The target is an O-methyltransferase from the canis group, or possibly one domain of it.

Target sequence: MRDKTLNKKSQYIHDLFSITDEDVVATHQLITDDISLMQLSLTEGQILQLLIKMNNIKSIIEIGTFVGSSAMCMVKALPENGHIYTIEKDITNAELAKSNFKKHSLSHKVTVINDTAISALNKLTDLSPFDMVFIDASKAEYCNYLDWAELNIKKNGLIVADNTLLFGNVYSSDNITKKVSKTIIDKMLSFNKRLSDKNKYLTTLLPTEEGMTIALKLF

Starting nanobody sequence: EVQLVESGGGLVQPGGSLRLSCAASGVTSSTYTMGWFRQAPGKGREFVATHTRSESGGRTNYADSVKGRFTISRDNAGNSVYLQMNSLRAEDTAVYYCLFTQPTPDDPWDYDQYWGQGTQVTVSS

This is the structural model for those sequences.
């Protein structure tokens, strides 16, 4: 979860480089309580926009819409013919996101799917391949999402996953701000290990507060 | 395991008021969302209002069609949510379903979701 207060370094970066788009800022402000810490920061949204532009991304699968803040960041970087399919299991989040994209006249570029991720991904396979997947949902399922992505993301496409440091649980057992079950930790370790295979991926993990893994799929 | 008991529907004249109630039992998380969806005959289920309970307080969201007329609130001590419906119109006629969602205990990025059986609201002259 993102820190509510920024240290001086993060504040400097935020003030200069964070997204200022009115639709993005308004979407980020839909939630102002402690739950807002679950959504992508505007600085992290800028990272996604750079990846989209640099790789000429046109089609995106997002797993985990929440209220749509990261999808809003990404859609603003897409070309006019670009499209995002974003999957949210929680109907209240999905409806808020749908309503917000409609309010901002973006329903033609963003499809919000209220379904389990695996069910939606199976249906979306008919539209494959996709240019990019952004994974930000159930941490227990990241390896299953990767199985789908290996078959359905194009060669030289992107697999991006948020929260891959798991509040530090992947590298430390001490001074952890949020403890997570051993089962979840083991699954995240497996996910990160799979993406470290240099025959299949060119991967980095950005040391953002919660960790963001970026993998270029080589096959 | 979460069970929902909803009540308060009925027949009312245009411009009238009704108050819907929904009580949740078996709640296992301090963070959860309760709310209301409605379904008019021949139509899909439509979002009405939600209240999200969190450690720092709560958050409400409303469909545009009900803003200013409907108010969602919660019980301070219990796990109940209320929908005060004022200035009712014929288009508000529907079955109103209580919704409950909460993060799963093992994976807070996953959700359990429960629906009530529905209560009829009829707005007619």
């Amino acid at each position: 979860m993102r820190d509510k207060t920024l240290n001086k370094k993060s504040q400097y970066i935020h003030d200069l480089f964070s997204i200022t788009d009115e639709d993005v800022v308004a979407t980020h402000q839909l939630i102002t309580d402690d739950i807002s810490l679950m959504q992508l920061s505007l600085t992290e949204g800028q990272i996604l926009q750079l990846l989209i532009k640099m790789n000429n991304i046109k089609s995106i699968i997002e797993i985990g819409t929440f209220v749509g803040s990261s999808a809003m960041c990404m859609v603003k970087a897409l070309p006019e013919n670009g499209h995002i399919y974003t999957i949210e299991k929680d109907i209240t989040n999905a409806e808020l996101a749908k309503s917000n994209f409609k309010k901002h006249s973006l329903s033609h570029k963003v499809t919000v799917i209220n379904d389990t991720a695996i069910s939606a991904l199976n249906k979306l396979t008919d539209l494959s391949p996709f240019d990019m997947v952004f994974i930000d949902a159930s941490k227990a399922e990241y390896c299953n999402y990767l199985d789908w992505a290996e078959l359905n993301i194009k060669k030289n496409g992107l697999i991006v996953a948020d929260n891959t440091l798991l509040f530090g649980n992947v590298y430390s057992s001490d001074n952890i701000t949020k403890k997570v079950s051993k089962t979840i930790i083991d699954k995240m370790l497996s996910f990160n290990k799979r993406l470290s295979d240099k025959n299949k991926y060119l991967t980095t993990l950005l040391p953002t507060e919660e960790g963001m893994t970026i993998a270029l799929k080589l096959f | 395991e979460v069970q929902l008991v909803e009540s308060g529907g009925g027949l009312v004249q245009p411009g009238g008021s009704l108050r819907l109630s929904c009580a949740a039992s078996g709640v296992t998380s301090s963070t959860y969302t309760m709310g209301w969806f409605r379904q008019a005959p021949g139509k899909g289920r439509e979002f009405v209002a939600t209240h999200t309970r969190s450690e720092s307080g709560g958050r409400t969201n409303y469909a545009d069609s009900v803003k200013g007329r409907f108010t969602i609130s919660r019980d301070n001590a219990g796990n109940s949510v209320y929908l005060q419906m004022n200035s009712l119109r014929a288009e508000d006629t529907a079955v109103y379903y209580c919704l409950f969602t909460q993060p799963t205990p093992d994976d807070p990025w996953d959700y359990d979701q429960y629906w009530g059986q529905g209560t009829q609201v009829t707005v007619s002259s």

All structures and binding effects described here are computed predictions, not experimental measurements.

Trial 1 applies R59N and T101S to the starting nanobody, the initial reference. R59 in CDR2 lies against target I31, and T101 in CDR3 hydrogen-bonds to target D90. The binder with these mutations is a stronger predicted hit and becomes the reference. Both smaller residues keep those contacts, while binder Q113 trades packing against target I91 for a hydrogen bond to the target's K89 backbone. The extra bulk seems unnecessary, though neither mutation can be credited alone.

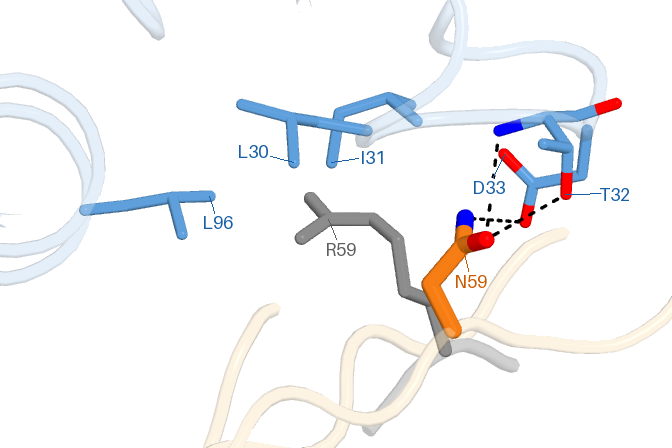
R59N near target L30, I31, T32, D33 and L96, with the old side chain gray, the new one orange and target residues blue. Throughout, dashed lines are the polar contacts of just the one model drawn; the text counts only contacts that most of the models share.

Trial 2 makes S54F and S56Q in CDR2. S54 hydrogen-bonds to target D33 and touches target I35, while S56 hydrogen-bonds to target D34. Once these mutations are introduced, the nanobody becomes a weaker predicted binder than the reference. F54 finds no stable contact, Q56 only grazes target T32, and binder T31 loses target I35. The larger side chains probably cannot reproduce the serines' close polar fit.

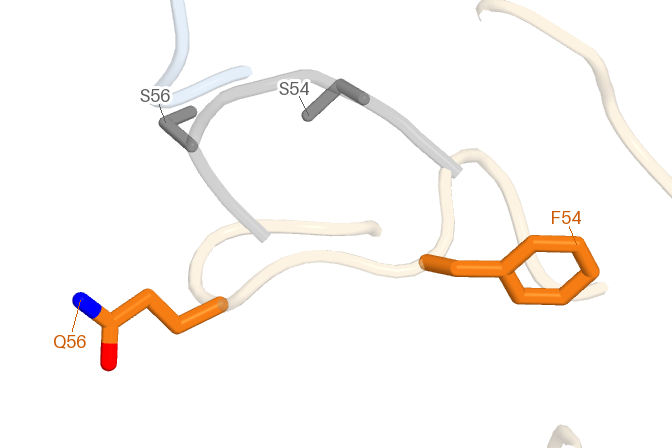
S54F and S56Q, with the old binder superimposed on the new pose.

Trial 3 combines T31M, G57H, D106V and Q113I. T31 in CDR1 touches target I35, G57 and D106 graze target D33 and I184 respectively, and Q113 in CDR3 hydrogen-bonds to the target backbone at K89 and I91. If these are engineered in, the target is expected to find the binder a looser partner. No reliable pose emerges, but isoleucine's inability to form side-chain hydrogen bonds may contribute.

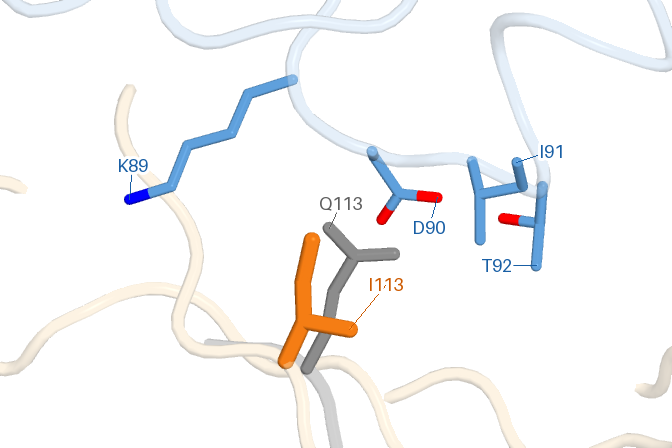
Q113I with target K89, D90, I91 and T92.

Trial 4 makes G57S, N59R, W109S and Q113E. W109 in CDR3 rests against target K139, L166 and F167, while G57, N59 and Q113 lie by target D33, I31 and D90 respectively. This binder is a weaker predicted hit than the reference. Its placement is uncertain, although losing tryptophan's broad packing surface is a plausible cost.

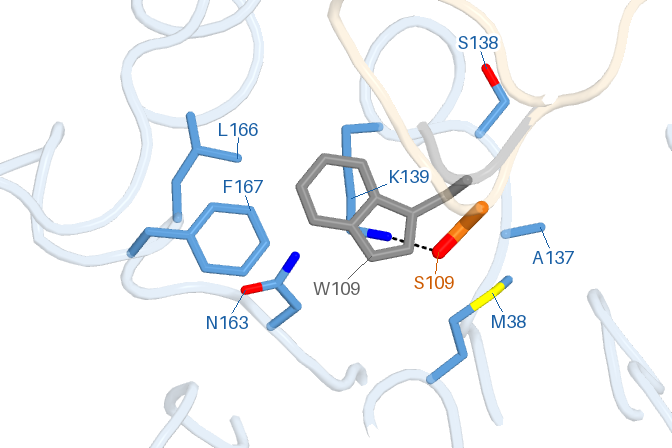
W109S with target residues including M38, K139, L166 and F167.

Trial 5 introduces T31F, W109E and D110Q. T31 touches target I35, W109 covers the target patch around K139, and D110 in CDR3 forms a salt bridge with target K89. With these mutations in place, modelled binding becomes weaker. The new contacts are unresolved, but removing an aromatic ring and the adjacent charge pair probably loosens CDR3.

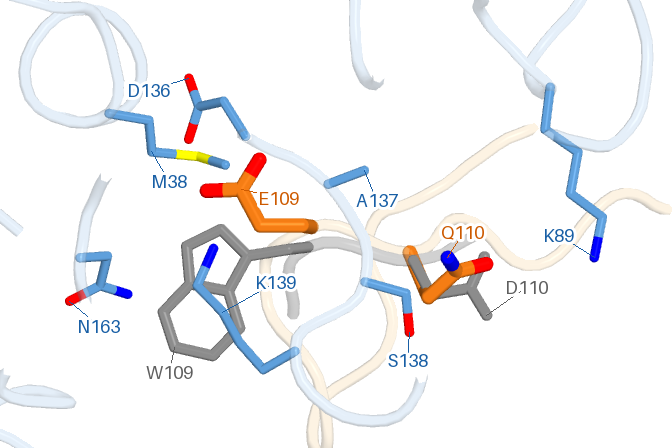
W109E and D110Q with target residues including K89, S138 and K139.

Trial 6 changes CDR3 through L99S, W109Q, D110Q and Y111L. L99 contacts target I91 and T92, W109 and D110 engage target K139 and K89 respectively, and Y111 leans on target D90. The target is predicted to find this binder a far looser partner. No dependable pose results, perhaps because so much packing surface disappears along with the salt bridge.

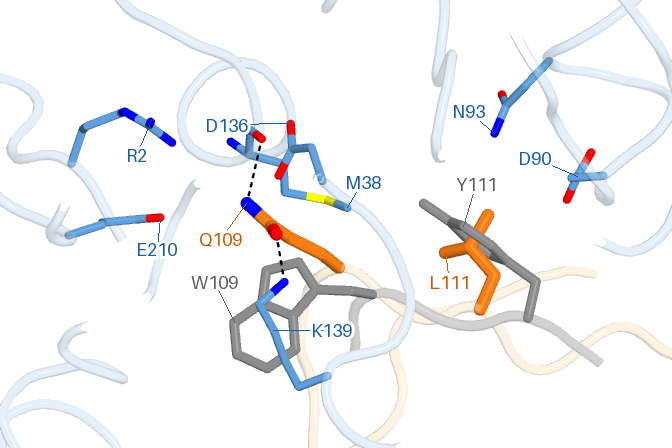
W109Q and Y111L with target residues including M38, D90, N93 and K139.

Trial 7 pairs T33Y with S54Y. T33 in CDR1 sits against target T92, and S54 hydrogen-bonds to target D33. The binder with both tyrosines is a far weaker predicted hit than the reference. It cannot be placed with confidence; the rings may be too large for these close contacts.

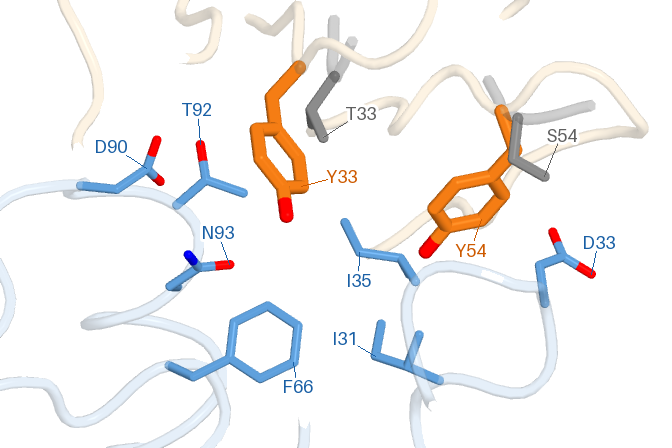
S54Y and T33Y with target residues including D33, I35 and T92.

Trial 8 makes E55D, S56R, L99A and D107L. The E55 backbone and S56 hydrogen-bond to target D34, whose charge lies close to that of E55. L99 touches target I91 and T92, and D107 hydrogen-bonds to target S138 and the target's K139 backbone. Once mutated, the nanobody becomes a weaker predicted binder. With no trustworthy pose, lost hydrogen bonds and reduced packing remain tentative explanations.

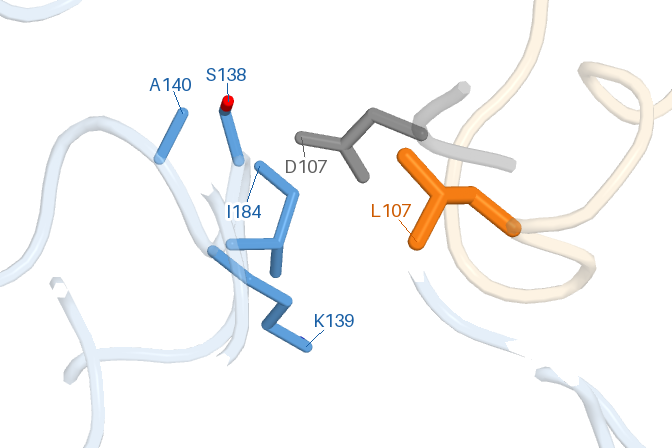
D107L with target S138, K139, A140 and I184.

Trial 9 combines S54R, G57T, N59H and Y111F. The three CDR2 residues face the target stretch from I31 to I35, and Y111 contacts target K89 and D90. If these mutations are made, the target is expected to find the binder a looser partner. The geometry is unsettled, but enlarging all three CDR2 residues may crowd the interface.

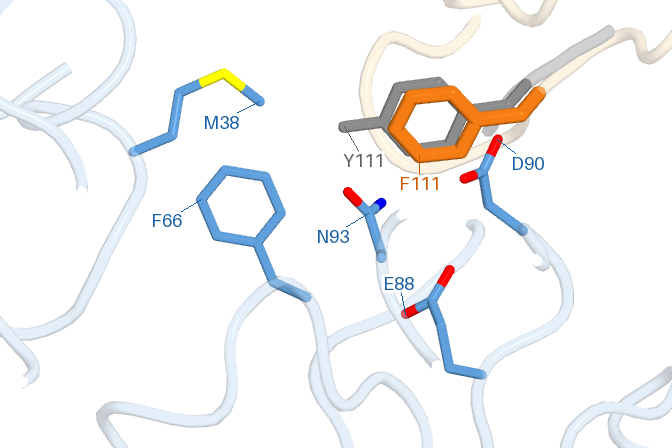
Y111F with target M38, F66, E88, D90 and N93.

Trial 10 introduces N59Y, L99F and Q113L. N59 touches target I31, L99 meets target I91 and T92, and Q113 bonds to the nearby target backbone. This binder is a weaker predicted hit than the reference. No clear pose is available, so added bulk and the loss of the glutamine amide are only possible causes.

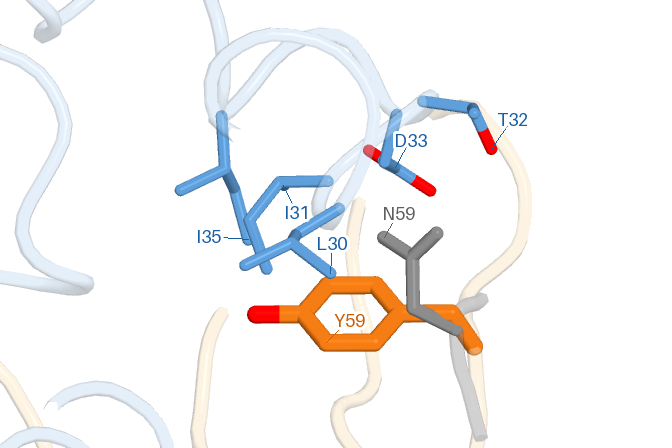
N59Y with target L30, I31, T32, D33 and I35.

Trial 11 makes T50Q, Q102R and D112L. T50 in CDR2 rests on target T92, whereas Q102 and D112 in CDR3 have no persistent target contact. Once these are introduced, the nanobody becomes a tighter predicted binder and the new reference. The pose shifts, and Q50 hydrogen-bonds to the target backbone at T92 and L96. Binder R53 gains a salt bridge to target D33, and framework N61 bonds to target S99 and the target's E95 backbone, though some packing against target I35 and E95 is lost. Glutamine's longer polar reach may help, but the other two mutations could act indirectly.

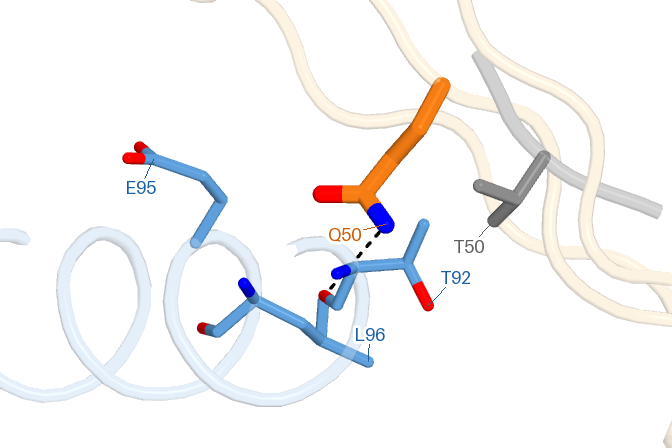
T50Q with target T92, E95 and L96.

Trial 12 pairs Q50D with S101D. Q50 bonds to the backbone of the target helix, and S101 to target D90. The target is predicted to find this binder a far looser partner. Although the pose is unreliable, D101 would probably repel target D90, and D50 lacks glutamine's reach and hydrogen-bond donor.

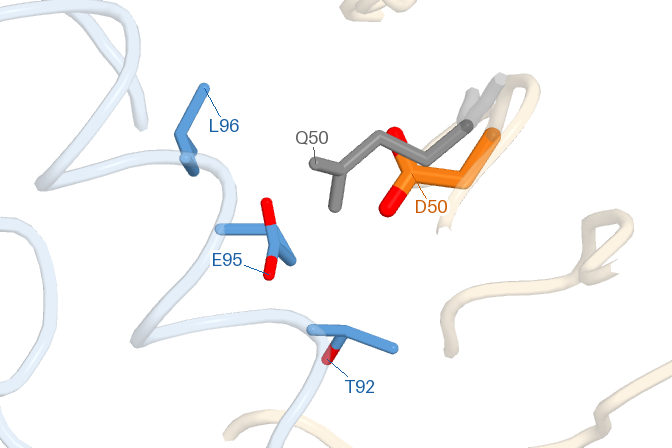
Q50D superimposed on the earlier pose, with target T92, E95 and L96.

Trial 13 combines R53V, S56K, D106R and Y111D. R53 pairs with target D33, and Y111 contacts target D90 and hydrogen-bonds to target N93. S56 skims target T32 and D33, as D106 does target K178. This binder is a far weaker predicted hit than the reference. Its contacts cannot be assigned, but losing a salt bridge and placing an acid beside target D90 are likely penalties.

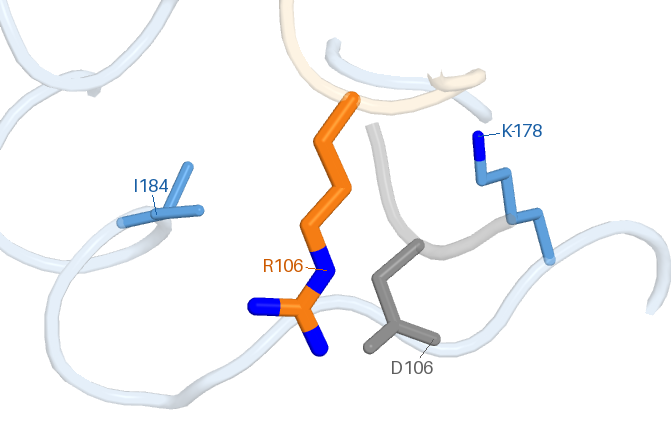
D106R superimposed on the earlier pose, with target K178 and I184.

Trial 14 makes S54G, S56G, D107N and P108I. The serines now make little or no target contact, D107 grazes target S138, and P108 in CDR3 touches target M38. With these mutations, the nanobody becomes a tighter predicted binder and replaces the reference. The glycines make no lasting contact, N107 and I108 keep their predecessors' partners, and binder W109 loses target N163. Isoleucine may suit the nonpolar methionine, but the contacts do not explain the gain.

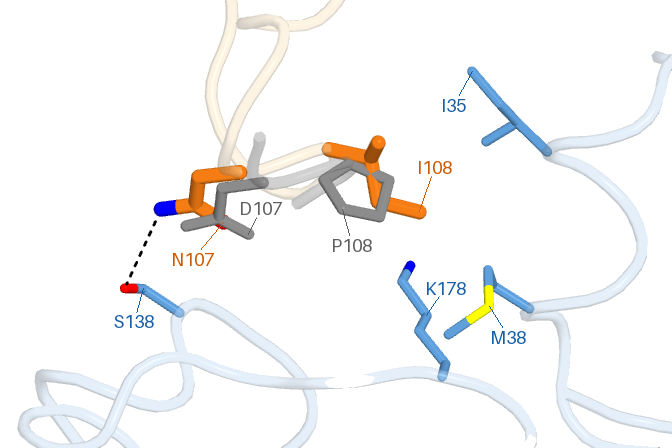
P108I and D107N with target I35, M38, S138 and K178.

Trial 15 introduces T31D, N59D and Y111N. T31 touches target I35, N59 hydrogen-bonds to the target's L30 backbone, and Y111 lies against target D90 and N93. If these are engineered in, the target is expected to find the binder a far looser partner. D31 approaches the like charge of target D33, and D59 disengages. N111 bonds to target D90 but loses target N93, while binder W109 gains target L166. Repulsion and lost contacts apparently outweigh the additions.

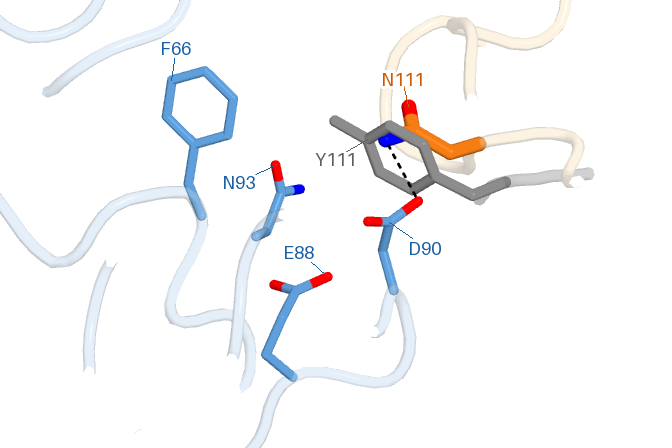
Y111N with target F66, E88, D90 and N93.

The best design comes from trial 14 and carries T50Q, S54G, S56G, R59N, T101S, Q102R, D107N, P108I and D112L. It is a far stronger predicted hit than the starting nanobody, and its interface is modelled with moderate confidence.

Final sequence: EVQLVESGGGLVQPGGSLRLSCAASGVTSSTYTMGWFRQAPGKGREFVAQHTRGEGGGNTNYADSVKGRFTISRDNAGNSVYLQMNSLRAEDTAVYYCLFSRPTPDNIWDYLQYWGQGTQVTVSS

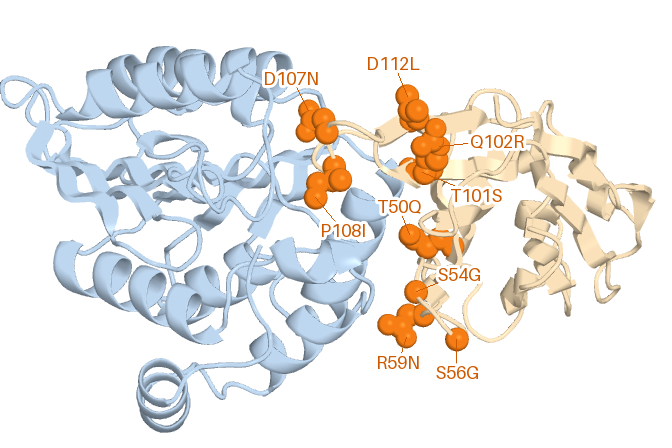
The final complex, with the target pale blue, the binder pale orange and side chains that differ from the start as orange spheres.

The predictions favor a binder that complements the target stretch from K89 to L96. On the binder, this means an acid at 110 for target K89, neutral hydrogen-bonding residues at 101 and 113 for target D90, and tyrosine at 111 for target D90 and N93. Binder T33, Q50 and L99 meet target T92, while framework F37 and F47 cover the same helix. On either side, the favored binder offers W109 and I108 to the surface around target M38, R53 to target D33, and a compact amide at 59 to the target's L30 backbone.

The predictions disfavor acids at binder positions 31, 50, 59, 101 and 111, bulky residues at 33, 54 and 56, and replacement of W109 with smaller polar residues. Because every trial changes several positions, these preferences are inferred from combinations of mutations.